The target is an RCK C-terminal domain-containing protein from Cyanophyceae.

Target sequence: MWEYVTIDHQTVLVTEYNIEAGDTLKGLILAEIAYGYGVVTILYQKPPNESKLMPSDDIKLAVGDRLIVLATINGLKRIENGEIKQPTWQIMIESAPSEYAIFQGANEIVGISGCSINQARELMNNLPGILPKPLYKHQAQRLLITLKKAFVKARLIINN

Starting binder: SKMTKEERIEYAIRLLSDLPKDGSEFIKRFLASGMKDEIDRMRLVAFAIAIKMTLKEVKDTLEQ

Nothing here was measured: both the structures and the effects on binding are computed predictions.

## Step 1: R43K+M53F

The R43K+M53F variant was predicted to bind about as tightly as the starting design, which remained the running best. Lysine kept Arg43's salt bridge to target Asp57, but lost the hydrogen bond to target Tyr35 and sat near the target's positively charged Arg142. Binder Phe53 leaned on target Ile42 and Ile68, which methionine had only grazed, so gains and losses may have cancelled.

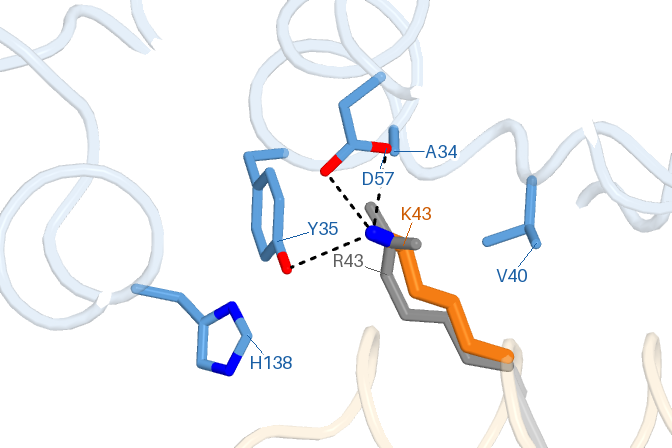
R43K near target Tyr35, Val40 and Asp57, with the old side chain gray, the new one orange and target residues blue. Each close-up shows one of several predicted models, with close polar atoms joined by dashes; the discussion ignores those that don't recur across predictions.

## Step 2: M42W+A46I

M42W+A46I seemed to hurt predicted binding badly. Binder Met42 had nestled among target Val40, Leu70, Ala71 and Thr72, while Ala46 lay against target Met54. The variant could not be placed reliably, so crowding by the larger side chains is only a plausible explanation.

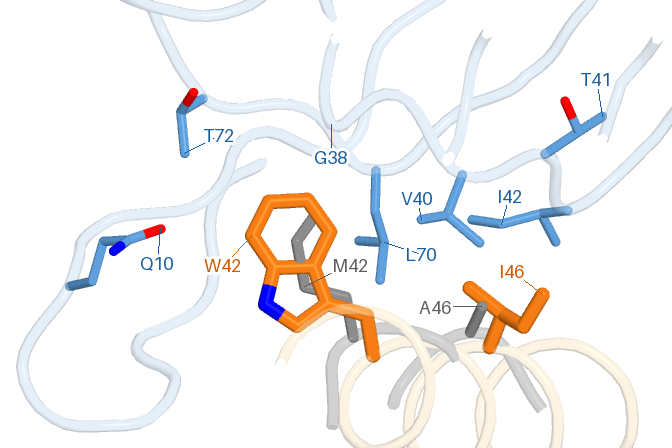
M42W+A46I with target Val40, Ile42, Leu70 and Thr72.

## Step 3: M35E+R41K

Predicted affinity after M35E+R41K improved, making this the running best. Lys41 preserved arginine's salt bridge to target Asp8 and also reached target Ile7, while binder position 35 had no stable contact before or after. Elsewhere, binder Phe26 met target Met54, and binder Glu38 lost its hydrogen bond to target Gln10. The added packing may have helped, but neither mutation can take sole credit.

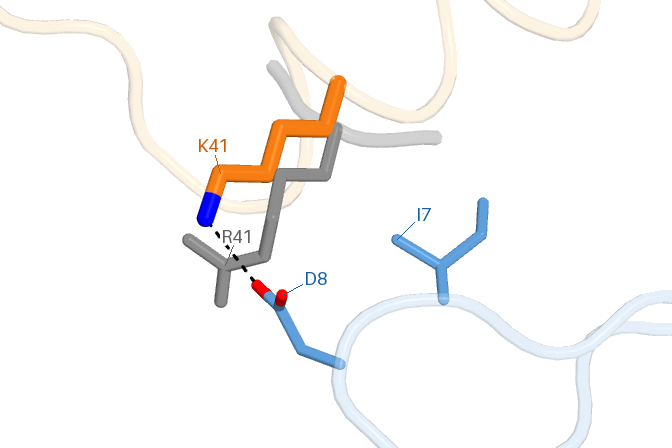
R41K beside target Ile7 and Asp8.

## Step 4: R43K+A48V

The R43K+A48V complex was modelled to be about as tight as the running best, and the pair was not kept. Lys43 again held target Val40 and Asp57 without the hydrogen bond to Tyr35, suggesting that bond is dispensable. Binder position 48 made no lasting contact as either residue. Some packing against target Met54 and Leu70 disappeared elsewhere at no apparent cost.

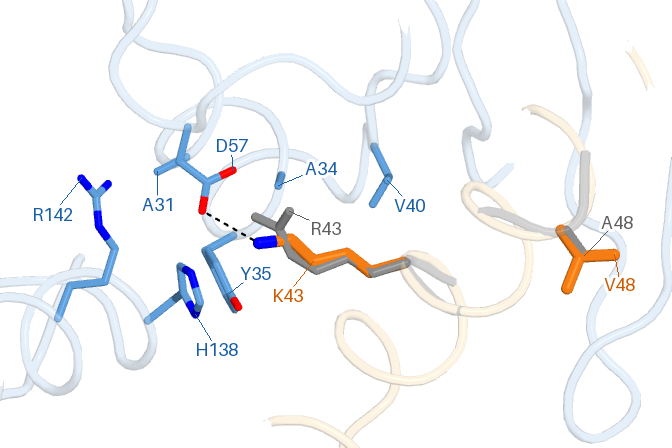
R43K+A48V with target Tyr35, Val40 and Asp57.

## Step 5: D40E+A50D

D40E+A50D appeared to weaken modelled binding, despite adding contacts. Where Asp40 had just brushed target Tyr35, Glu40 hydrogen-bonded to it and formed a salt bridge with target Arg142. Asp50 bonded to the backbone of target Met54, but put a charge in place of alanine among the target's hydrophobic Ile42, Leu53 and Met54.

Stripping water from a carboxylate is costly, which may have outweighed the new bonds. Binder Phe26 and Ala46 also lost their hold on target Met54.

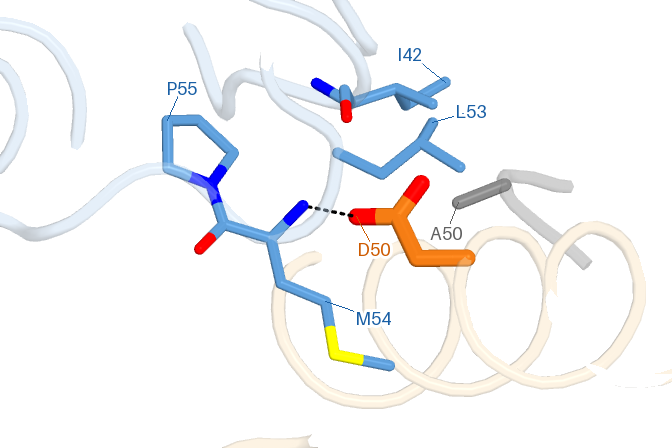
A50D among target Ile42, Leu53 and Met54.

## Step 6: S33E+R43Q+V45L+A46F

Computed affinity after S33E+R43Q+V45L+A46F fell sharply, and no dependable binding arrangement emerged. Binder Ser33 had had no regular partner, but Gln43 removed the charge that paired with target Asp57. Leu45 and Phe46 added bulk where smaller residues had fitted against target Ile7, Met54 and Leu70. Either effect could have contributed.

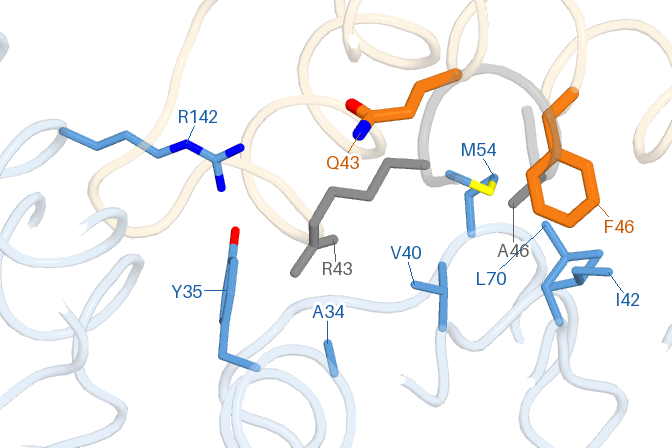
A46F+R43Q, laid onto the earlier design's pose, with target Tyr35, Val40, Met54 and Leu70.

## Step 7: K41N+R43V+V45F+A50W

The K41N+R43V+V45F+A50W variant was predicted to bind far less tightly than the running best. It gave up the positive partners of target Asp8 and Asp57, and put large rings where binder Val45 and Ala50 had sat against hydrophobic surface. Its position on the target was too uncertain to tell lost charge from poor fit.

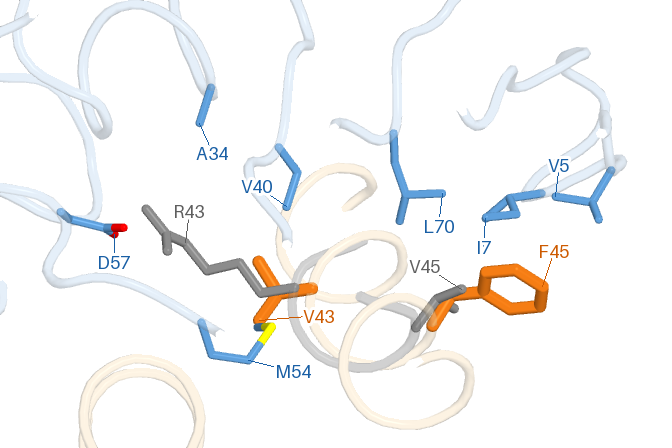
R43V+V45F with target Ile7, Val40, Asp57 and Leu70.

## Step 8: S1N+K41R+A48V+I49V

S1N+K41R+A48V+I49V looked roughly neutral for predicted binding, so the running best stood. Arg41 retained the salt bridge to target Asp8 but let go of Ile7. Val49 still touched target Ile42, trading Leu70 for Val14, and binder positions 1 and 48 stayed out of steady contact. Conservative swaps at 41 and 49 seem to be tolerated.

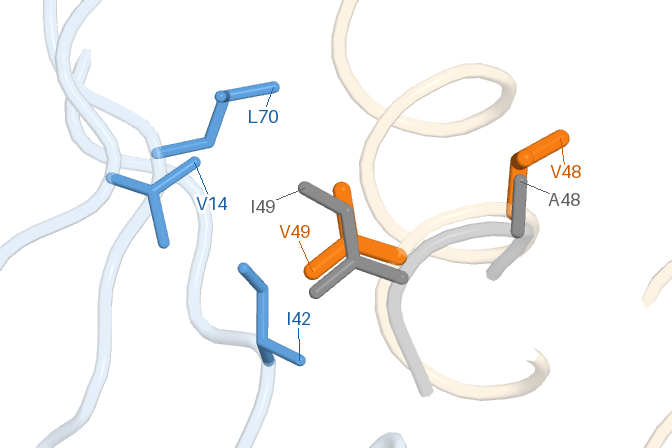
I49V+A48V with target Val14, Ile42 and Leu70.

## Step 9: M42F+A46V

Expected affinity after M42F+A46V was greatly reduced, with no trustworthy model of the complex. As in step 2, a rigid ring replaced the flexible methionine lying against target Val40 and Leu70, and a branched residue replaced the alanine facing target Met54. Even these smaller increases may exceed the available space, although the pairing hides which one mattered.

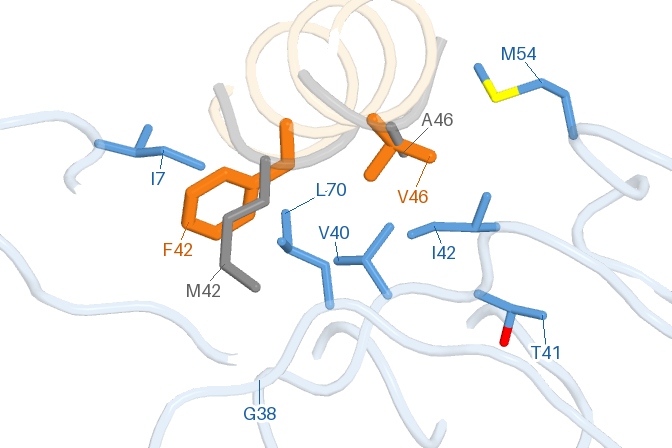
M42F+A46V with target Val40, Met54 and Leu70.

## Step 10: P20E+F26W

The P20E+F26W complex was predicted to be much tighter, and this variant became the running best. Trp26 rested on target Met54 just as phenylalanine had, and binder position 20 had no stable contact either way.

The new contacts arose nearby in the binder's first helix: Asp22 hydrogen-bonded to the backbone of target Leu53, and Arg29 to that of target Met54, while the second helix shed some packing. Proline restricts the backbone, so removing it may have let the first helix settle against the target.

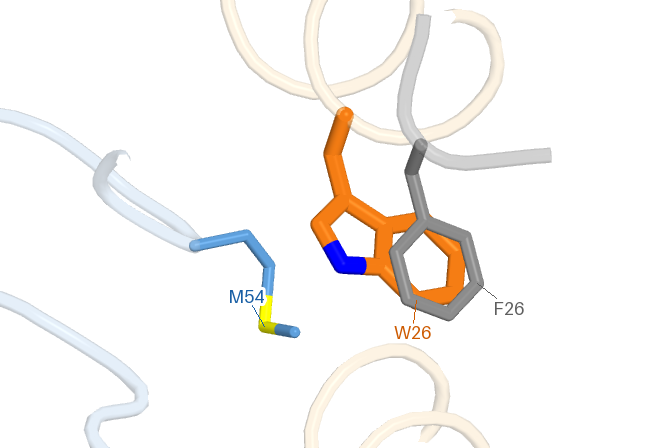
F26W beside target Met54.

## Step 11: E6K+K21S+E25D+W26F

E6K+K21S+E25D+W26F seemed to help predicted binding, and all were carried forward. The restored Phe26 still lay against target Met54, and the new backbone hydrogen bonds survived, so they did not require tryptophan. Binder positions 6, 21 and 25 had no consistent target partners before or after. The contacts do not explain this gain.

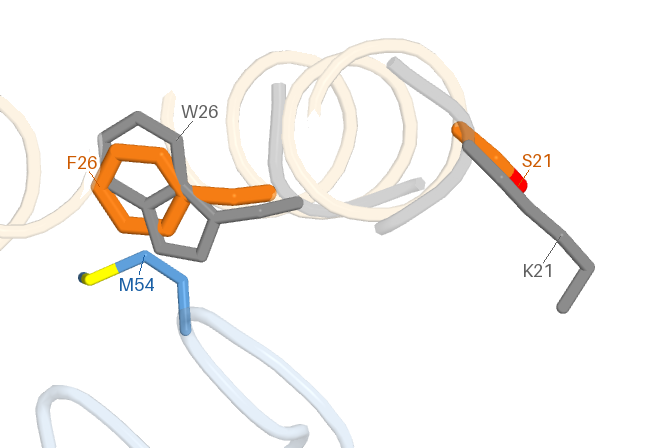
W26F+K21S with target Met54.

## Step 12: R29M+T54L

Modelled affinity after R29M+T54L dropped steeply. Methionine cannot donate arginine's hydrogen bond to the backbone of target Met54, and it lay instead against target His138, Arg142 and Ile145. Binder Leu54 met target Leu53 more fully than threonine had, but binder Leu19 and Asp22 came away from that residue. New polar contacts with target Lys137 and Gln141 apparently could not make up for the first helix's lost grip.

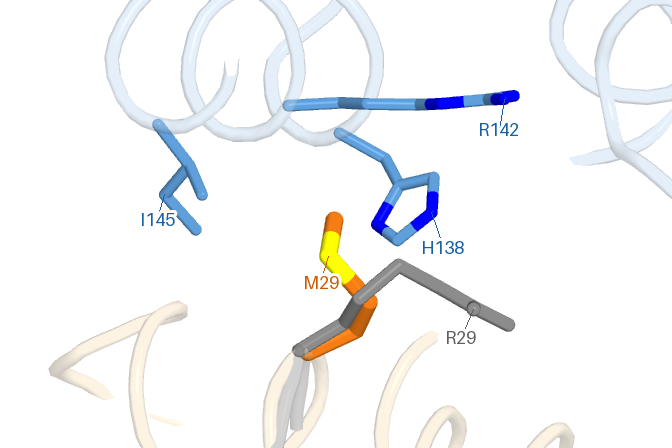
R29M near target His138, Arg142 and Ile145, with the old binder laid onto the new pose.

## Step 13: F26Y+I39F+M42T+F47N

The F26Y+I39F+M42T+F47N variant was computed to bind much more weakly than the running best and could not be positioned with confidence. Binder Phe26 and Phe47 had both touched target Met54, Ile39 had covered target Ala34 and Tyr35, and Met42 had reached target Val40 and Leu70. The smaller, polar Thr42 and Asn47 probably sacrificed hydrophobic packing, though the other mutations may share the blame.

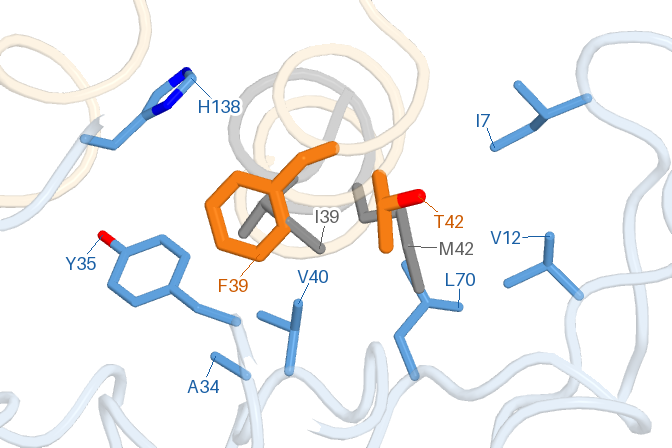
M42T+I39F with target Ala34, Tyr35, Val40 and Leu70.

## Step 14: D22V+I39V

D22V+I39V looked harmful to predicted binding. Val39 kept isoleucine's contacts with target Ala34 and Tyr35. Val22 touched target Leu53 and Met54 but could not replace aspartate's hydrogen bond to the backbone, and binder Arg29 lost its bond to target Met54 too. The resemblance to step 12 suggests that these neighbouring bonds support each other.

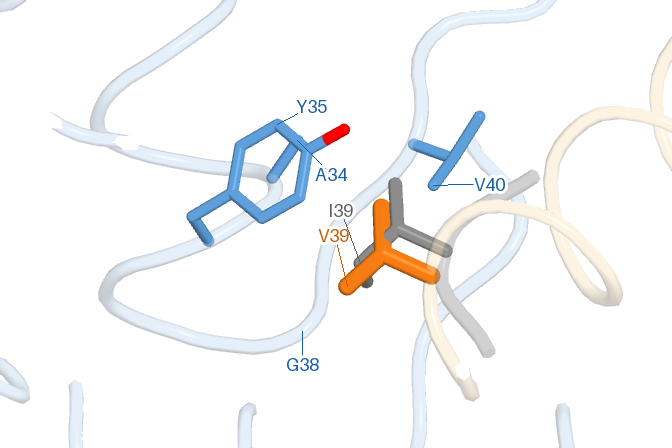
I39V beside target Ala34 and Tyr35.

## Step 15: D22E+R29E+S33N+M53F

Predicted affinity after D22E+R29E+S33N+M53F was far lower. Glu22, with aspartate's charge but a longer side chain, only skimmed target Leu53 and Met54, while Glu29 paired with target Arg142. Both bonds to that stretch of target backbone were gone. This likely outweighed Asn33's contacts with target His138 and Phe53's closer fit against target Ile42 and Ile68.

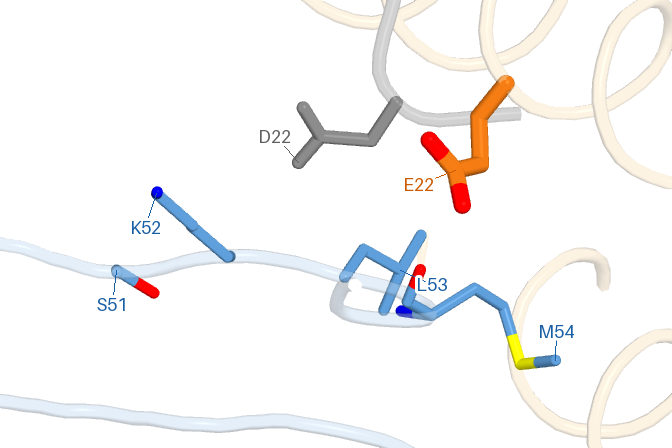
D22E near target Lys52, Leu53 and Met54.

## Step 16: K6E+D18N+S24A+F47L

The K6E+D18N+S24A+F47L variant was expected to bind about as tightly as the running best and was not adopted. Binder positions 6, 18 and 24 formed no persistent contacts in either version. Leu47 took over phenylalanine's contact with target Met54, suggesting that a hydrophobic side chain can serve here without being aromatic.

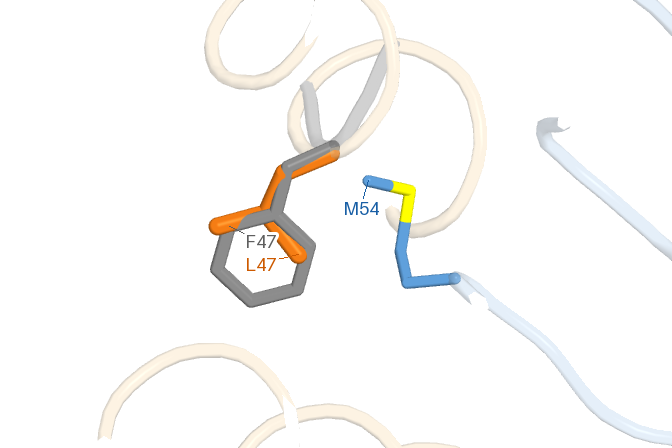
F47L beside target Met54.

## Step 17: R29Q+M42F+F47V+A50P

R29Q+M42F+F47V+A50P appeared to damage modelled binding severely, leaving no credible placement to inspect. Binder Arg29, Phe47 and Ala50 had all engaged target Met54, and Met42 was again exchanged for a ring. Proline at 50 may also have distorted the second helix, since it lacks the amide hydrogen needed for helical bonding.

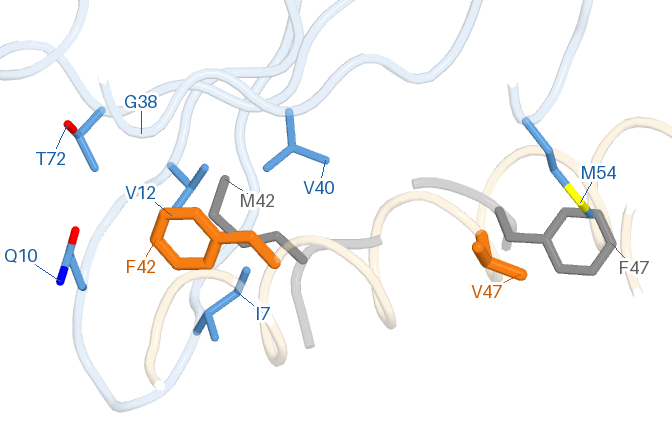
M42F+F47V with target Ile7, Val40 and Met54.

## What this target wants

The best design overall came from step 11, with far better predicted binding than the start. It carried E6K+P20E+K21S+E25D+M35E+R41K.

Final binder: SKMTKKERIEYAIRLLSDLESDGSDFIKRFLASGEKDEIDKMRLVAFAIAIKMTLKEVKDTLEQ

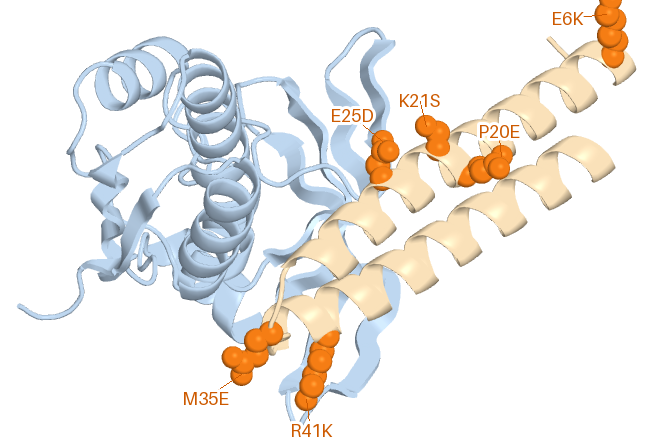
The whole final complex, with the target pale blue, the binder pale orange and side chains that differ from the start as orange spheres.

The predictions favor a close-fitting hydrophobic face on the binder's second helix. That means flexible Met42 against target Val40 and Leu70, compact Val45 against target Ile7 and Leu70, and small Ala46 and Ala50 against target Met54, with Ile39 covering target Ala34 and Tyr35. Binder position 47 accepted phenylalanine or leucine, and 49 isoleucine or valine. Alongside this face, lysine or arginine at 41 and 43 paired with target Asp8 and Asp57.

On the first helix, the predictions favor an aromatic residue at 26 against target Met54, with Asp22 and Arg29 hydrogen-bonding to the backbone of target Leu53 and Met54. They argue against replacing those two hydrogen-bonding residues, swapping Met42 for a ring or a small polar residue, enlarging 45 or 46, and putting charge, bulk or proline at 50. Each warning rests on mutations made in combination, and the most consistent ones concern binder positions 29, 42, 46 and 50.